The binder covers a patch of strands and loops on an MmcQ/YjbR family DNA-binding protein from the Terrabacteria group, where aromatic and aliphatic side chains lie among charged ones. It is a 94-residue minibinder that meets this surface mainly through its fourth helix.

Target sequence: MNLDDVRQIVRSLPETEEILTWGTDVTFRVRGKIFAIGGDGSDRLSVKATPETQADLIDMDPETFARSAYVGRFGWVTVALDRVEPAQLQALLGEAWRRTAPRRVAAAVAGAEDVRR

Starting binder: HRERRAMREIRRKLEEIARLLEEGADDRETRRRVKDILKEILDALKRYLGIEDEELEREFKDFESMDPDYAMLVFFKSKRYIERLIERYERRRR

Structure prediction before any mutation:
């Protein structure tokens, strides 16, 4: 996968935007709050997760998943986009969005998804 | 000379913030103090180096209200970015 695949997934998530921040960082945000960070032309993506999910992913596949610099102790995981399975990336981005979105925004999507299950 | 002093002070303030957040990021009063120091850094960048950055101002606006882990993300990304701005400024003056 690549950054354009990330953009396609993020476009499916409500209230998101892509903002270039800190010079060269491609930040993905929900209502202004960052849940994923990439770089233009980069094959890596840092995604907000939990320490438990981070540890599980690294244990399972250390070639694809690594602890993010500086904020890894808070559960951020760095993903090798050229190695990650599409379903894993989609699940990670969806969960990052859900954990970051305001409760009102996340609850509205959960209700719609329950109907469509 | 003034510029060199300003760059040293900005770097010192960045390290002071890093220490404060490592010690007490979960304390709102600590995050308020960090926001004040961040404003001093922004003022110094503008006054002594001619550097204005509205994105940094926007990122710092609500710093004391951020969750501690999010505040750490914002600060350390911003610290690295400010260091690069200073390095670029130094190269132009040499």
């Amino acid at each position: 996968m690549n950054l354009d695949d990330v953009r396609q997934i993020v476009r499916s998530l409500p209230e998101t935007e892509e903002i270039l921040t800190w010079g060269t960082d491609v930040t993905f945000r929900v209502r202004g709050k960052i849940f994923a960070i990439g770089g233009d032309g980069s094959d890596r993506l840092s995604v907000k997760a939990t320490p438990e999910t981070q540890a599980d992913l690294i244990d399972m596949d250390p070639e694809t998943f690594a602890r993010s610099a500086y904020v890894g102790r808070f559960g951020w995981v760095t993903v090798a986009l050229d190695r990650v399975e599409p379903a894993q990336l989609q699940a990670l981005l969806g969960e990052a969005w859900r954990r970051t979105a305001p409760r009102r925004v996340a609850a509205a999507v959960a209700g719609a998804e329950d109907v469509r299950r | 000379h003034r510029e060199r002093r300003a760059m040293r002070e900005i770097r010192r303030k960045l390290e002071e913030i890093a220490r404060l957040l490592e010690e007490g990021a979960d304390d709102r009063e600590t995050r308020r103090r960090v926001k004040d120091i961040l404003k001093e850094i922004l003022d110094a960048l503008k006054r002594y180096l001619g550097i204005e950055d509205e994105e940094l101002e926007r990122e710092f606006k609500d710093f004391e209200s951020m969750d501690p882990d999010y505040a750490m993300l914002v600060f350390f990304k911003s610290k690295r970015y400010i260091e690069r701005l200073i390095e670029r400024y130094e190269r132009r003056r040499r």

All structures and effects on binding described here come from computation, with nothing measured. Each step edits the binder, beginning from the running best, which is replaced only by a better predicted binder.

What does E59Q+R84L do to the starting design? Predicted affinity stays about the same. On helix 3, Gln59 trades a salt bridge with target Arg29 for a hydrogen bond to target Trp22, while Leu84 on helix 4 loses arginine's bond to that tryptophan's backbone. Binder Glu55 takes over the salt bridge, which may compensate.

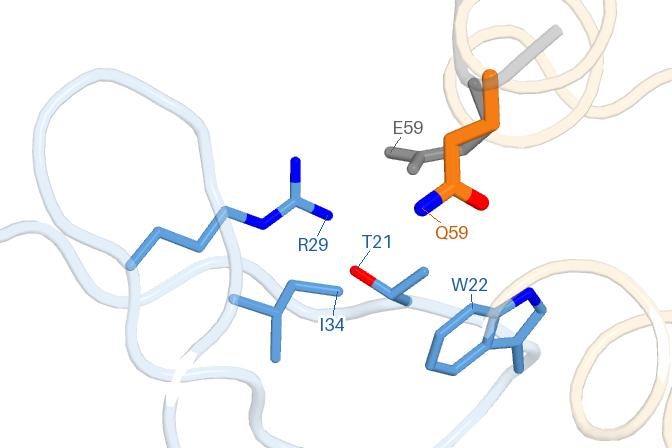
E59Q is shown with the old side chain gray, the new one orange, and target Thr21, Trp22, Arg29 and Ile34 blue. Here and below, any dashes link polar atoms that lie close in one sampled model; a bond that most other predictions lack is treated as absent in the text.

How does F76E+Y81K, on helix 4, fare? It is expected to reduce affinity sharply. Glu76 still meets target Tyr70 and Lys81 still meets target Trp22, but contacts with target Gly23, Val71 and the Ile34 backbone are lost. Charged chains probably cover those target rings less well than aromatic ones, though the edits cannot be judged separately.

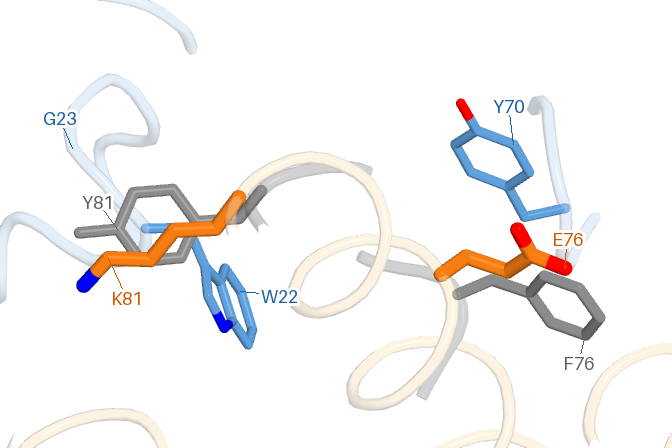
F76E+Y81K appears beside target Trp22, Gly23 and Tyr70.

What follows from E22L+E55D+D67E? Binding is predicted to be essentially unchanged. Glu67, in a binder loop, loses aspartate's salt bridge with target Lys33, and Asp55 remains at the fringe. Possibly offsetting the loss, the backbone of Leu22 on helix 1 bonds to target Arg73.

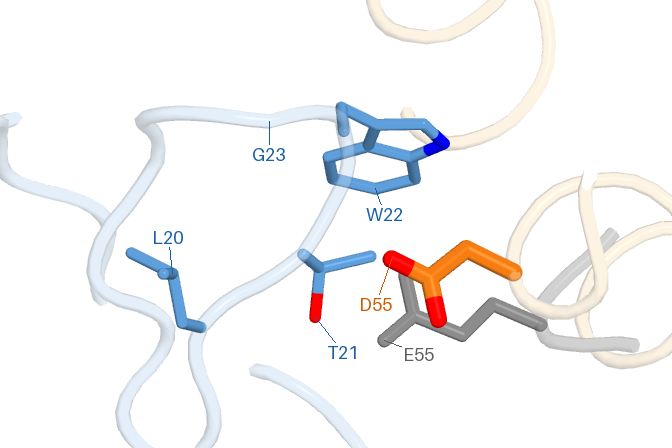
E55D is drawn with target Leu20, Thr21, Trp22 and Gly23.

Does Y70D, on helix 4, alter the prediction? Expected affinity hardly moves. Binder Tyr70 lies against target Lys33 and Ile34 and hydrogen-bonds to the latter's backbone, whereas Asp70 pairs with target Lys48. Together with new contacts from binder Pro68 and Asp69, this looks like an even trade.

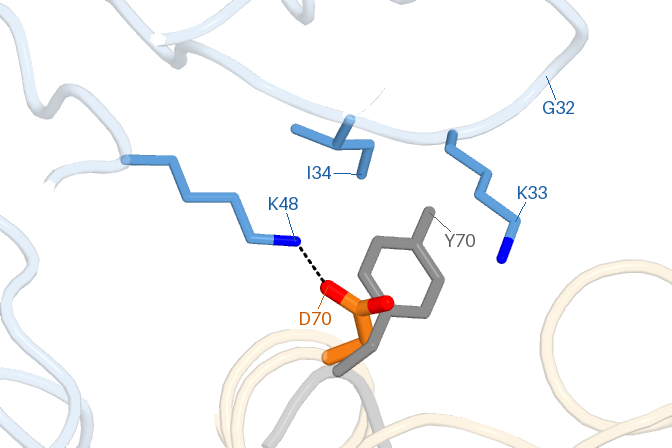
Y70D is shown near target Lys33, Ile34 and Lys48.

What about E59S by itself? The result is a comparable predicted binder. Serine only grazes target Trp22, giving up glutamate's packing against target Thr21 and its salt bridge with target Arg29. Those interactions therefore seem dispensable.

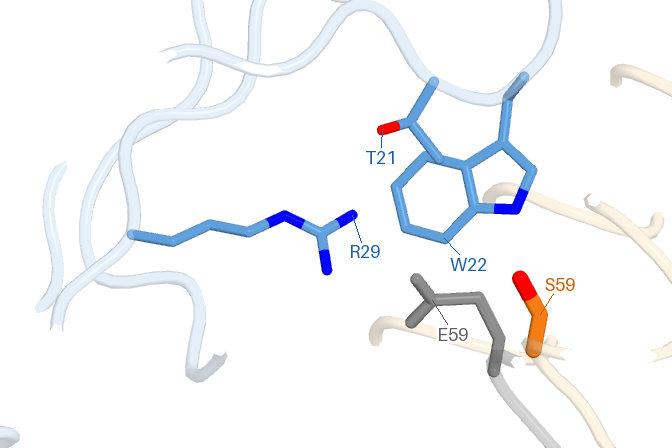
E59S appears with target Thr21, Trp22 and Arg29.

How does helix 4 respond to L73M+K77L? The design is expected to be a weaker binder. Met73 adds contact with target Ile34, but Leu77 cannot keep lysine's salt bridge with target Asp25, and binder Phe76 leaves target Tyr70. These losses may outweigh the added nonpolar contact.

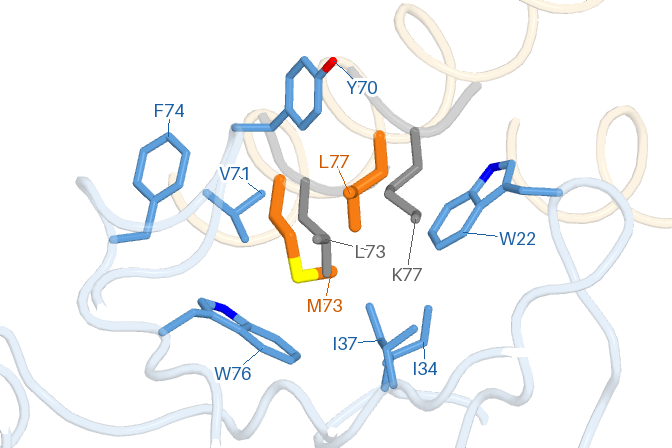
L73M+K77L is drawn among target Trp22, Ile34, Val71 and Trp76.

What is the effect of D69Y, early in helix 4? It is expected to reduce affinity. Tyrosine still rests against target Phe74, but aspartate's salt bridge with target Lys48 disappears. As this edit stands alone, it suggests that the charge pair is worth more than an extra ring.

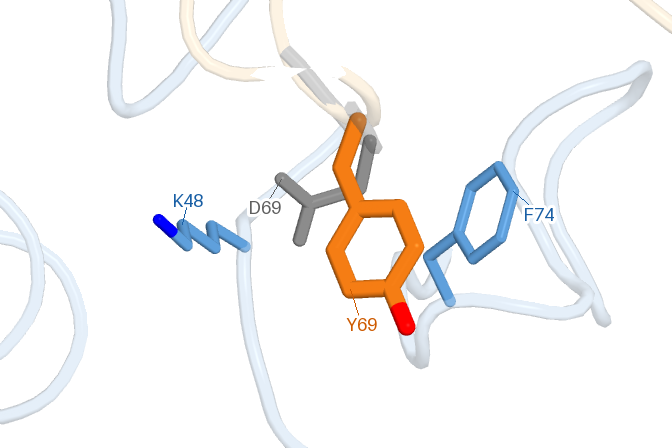
D69Y is shown beside target Lys48 and Phe74.

Where does S78F leave the design? It becomes a poorer predicted binder. Ser78, on helix 4, hydrogen-bonds to target Trp22, while phenylalanine has no polar group for that bond and only brushes the ring. Extra packing by binder Lys77 apparently fails to make up the difference.

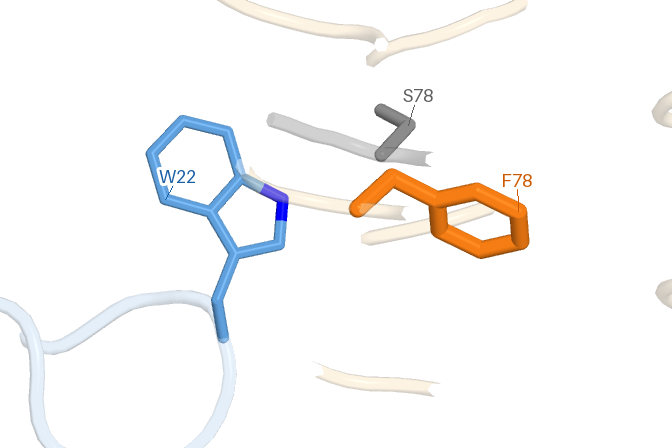
S78F appears next to target Trp22.

What happens with F76M+K77I? A much weaker binder is expected. Met76 keeps contact with target Tyr70, but Ile77 sits against target Asp25 without balancing its charge. The binder also shifts, losing the bond from its Ser78 to target Trp22. The missing salt bridge is a plausible cause, although this step does not isolate it.

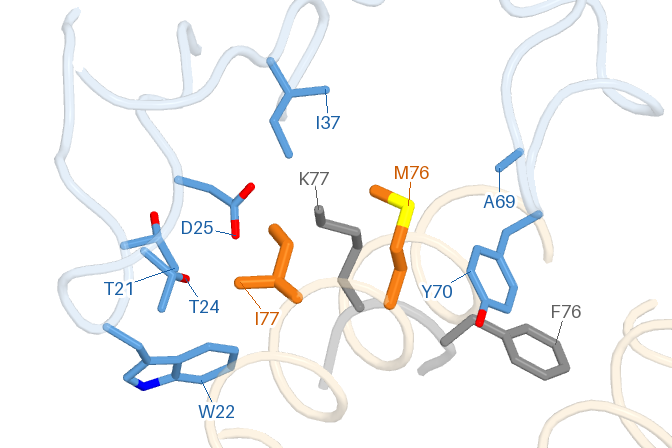
F76M+K77I is drawn with target Trp22, Asp25, Ile37 and Tyr70.

How does E59F+S78E compare with the running best? The two are about level in predicted affinity. Phe59 has no lasting target contact, while Glu78 preserves the hydrogen bond to target Trp22. Binder position 78 thus appears to accept a longer side chain if that bond survives.

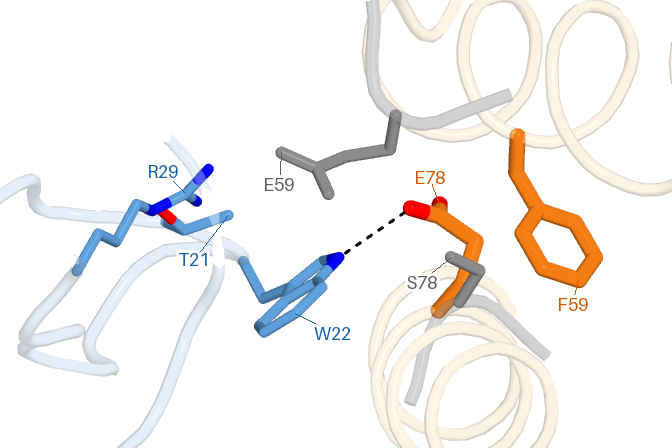
E59F+S78E is shown with target Thr21, Trp22 and Arg29.

What does L73Y bring? It yields a poorer predicted binder. Tyrosine retains leucine's contacts with target Val71 and Trp76 and also reaches target Trp22 and Ile37. The contacts do not explain the decline, a reminder that touching more residues need not mean fitting better.

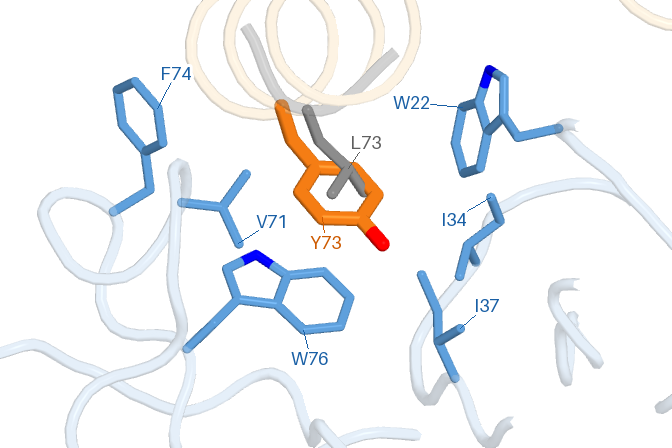
L73Y appears among target Trp22, Ile37, Val71 and Trp76.

What comes of E55K+E59R+Y81R? Predicted affinity falls steeply. Arg59 cannot pair with target Arg29 as glutamate does, Arg81 abandons tyrosine's place on target Trp22 and Gly23, and Lys55 finds no stable partner. The binder moves, and its Leu73 leaves target Trp76. Both the added positive charge and the lost ring could contribute.

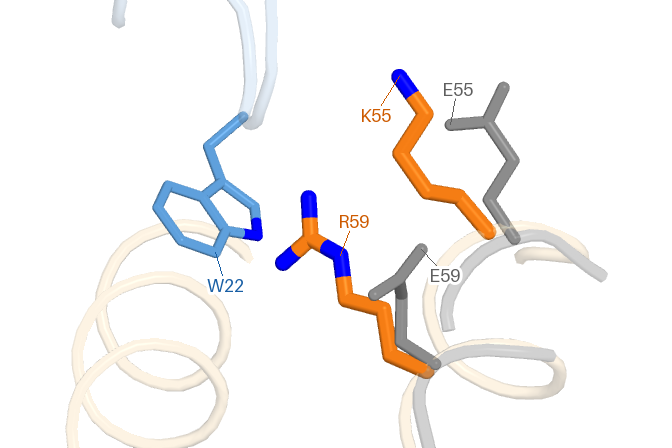
E55K+E59R is shown near target Trp22, with the old binder superimposed on the new pose.

How does D69V+K77L+S78W turn out? It is expected to be a far weaker binder. The complex cannot be modelled reliably, so its new contacts are unknown. The replaced binder residues supply salt bridges to target Lys48 and Asp25 and a hydrogen bond to target Trp22, which may jointly position helix 4.

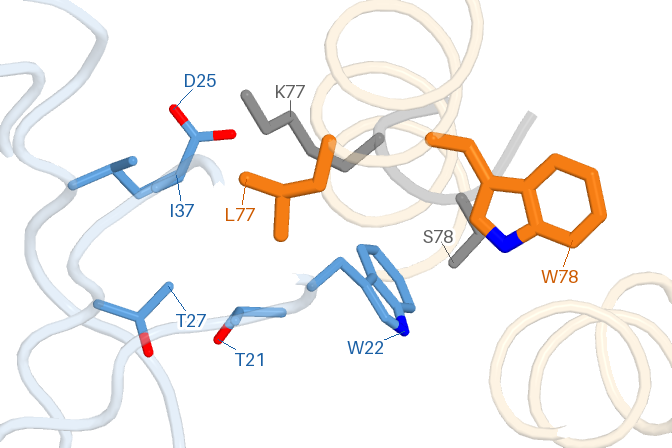
K77L+S78W is drawn with target Trp22, Asp25 and Ile37.

What does D67Y+Y81I change? It is expected to reduce affinity greatly. Tyr67 touches target Lys33 without aspartate's charge pairing, and Ile81 keeps target Trp22 but misses target Gly23. Binder Tyr70 also loses its bond to the target backbone. This step again suggests a role for the ring of binder Tyr81, without isolating it.

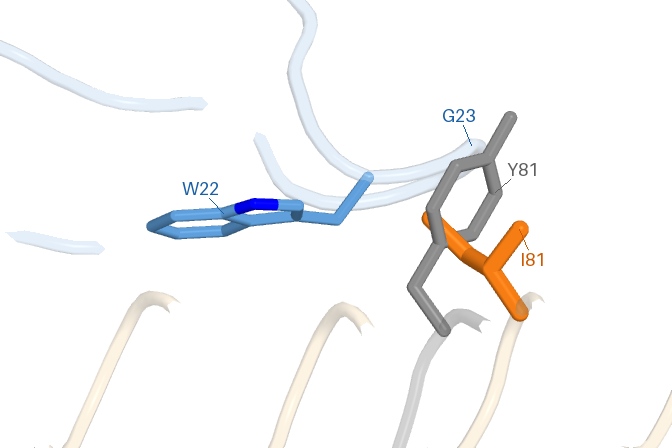
Y81I appears beside target Trp22 and Gly23.

What results from Y70E? It is expected to enhance affinity, and the design becomes the running best. Glu70 exchanges tyrosine's packing and backbone bond for a salt bridge with target Lys33. Binder Pro68, Asp69 and Val74 gain contacts with target Phe74, Trp76 and Trp22, respectively, while binder Leu73 leaves target Val71. Aspartate here pairs with target Lys48 instead, so glutamate's extra reach may let the helix settle more favorably.

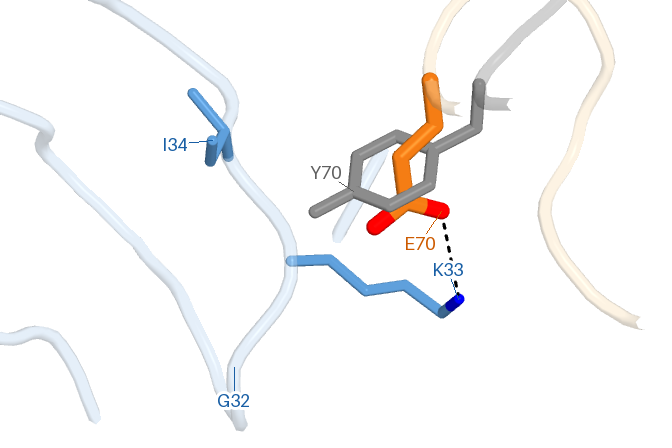
Y70E is shown with target Gly32, Lys33 and Ile34.

With Y70E in place, what does E55D+M72V do? It gives a better predicted binder, and both edits are carried forward. On helix 4, Met72 contacts only target Phe74, whereas compact, branched Val72 nestles against target Tyr70, Val71 and Phe74. The backbones of binder Leu21 and Glu22 also bond to target Arg73. Since Asp55 stays peripheral, valine is the likelier contributor, though that is not established.

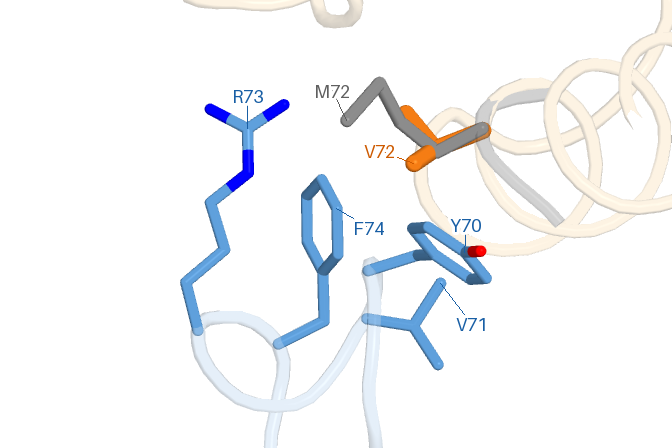
M72V is drawn among target Tyr70, Val71, Arg73 and Phe74.

How does this running best respond to L21Q+S78Y? The variant is a far poorer predicted binder. Gln21 keeps the backbone bond to target Arg73, but binder Glu22 loses its own. Tyr78 merely skims target Trp22 and forfeits serine's hydrogen bond, echoing S78F, although L21Q may share responsibility.

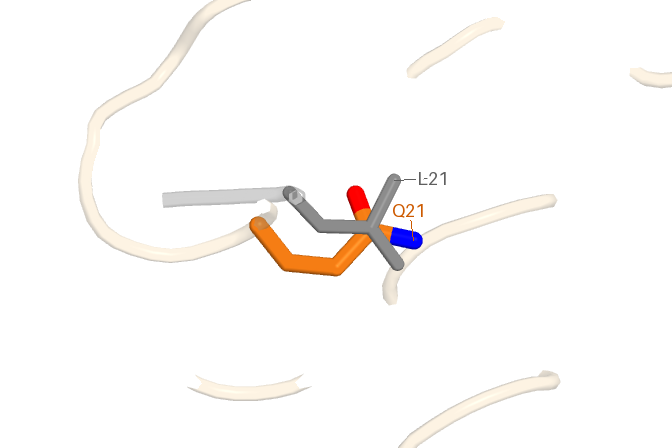
L21Q is shown with no target residue near enough to draw.

What is the outcome of E3P+K39Q+E70N? A stronger binder is expected, and all three edits are kept. Glu70, which in the running best simply rests against target Lys33, gives way to an asparagine that packs against target Ile34 and hydrogen-bonds to its backbone. An amide can donate such a bond where a carboxylate cannot, which may explain the gain. Binder positions 3 and 39, on helices 1 and 2, make no persistent target contact before or after, but could act through the fold.

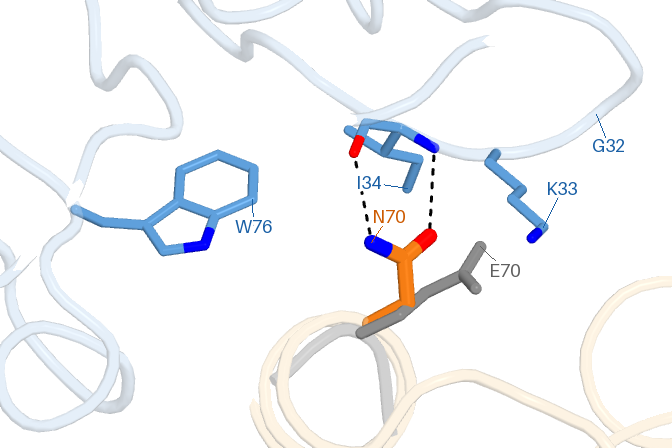
E70N appears with target Lys33, Ile34 and Trp76.

The best design overall carries E3P+K39Q+E55D+E70N+M72V. It is a far better predicted binder than the start, with a confidently modelled interface.

Final binder: HRPRRAMREIRRKLEEIARLLEEGADDRETRRRVKDILQEILDALKRYLGIEDEDLEREFKDFESMDPDNAVLVFFKSKRYIERLIERYERRRR

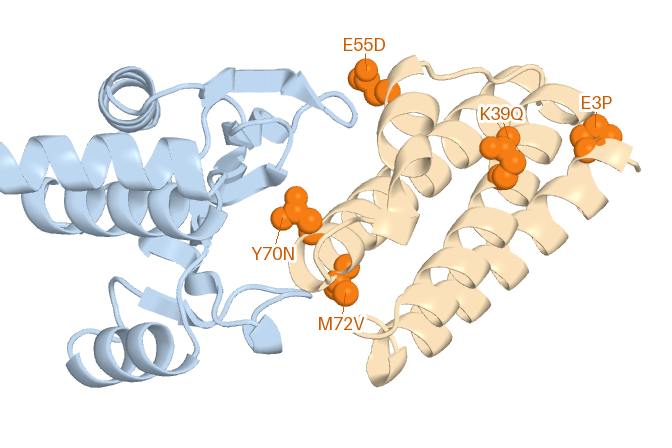
The final complex has the target in pale blue, the binder in pale orange, and side chains that differ from the start as orange spheres.

For this target, the predictions favor a helix 4 that combines snug nonpolar packing with well-placed polar groups. Binder Asp69 and Lys77 supply opposite charges to target Lys48 and Asp25. Position 78 of the binder suits a hydrogen-bond partner for target Trp22, such as serine, and position 70 does best in the design where asparagine reaches the target Ile34 backbone. Modest aliphatic side chains, binder Val72 and Leu73, fit the patch around target Phe74 and Trp76. Binder Phe76 and Tyr81 cover target Tyr70 and Trp22 and appear worth keeping aromatic, though the evidence for them, as for Lys77 and Val72, comes from combined edits.

The predictions disfavor aromatic replacements at binder positions 69, 73 and 78, and designs with a nonpolar residue at 77. Binder position 59 tolerates varied neutral side chains, but making 55, 59 and 81 positive together is expected to reduce affinity greatly.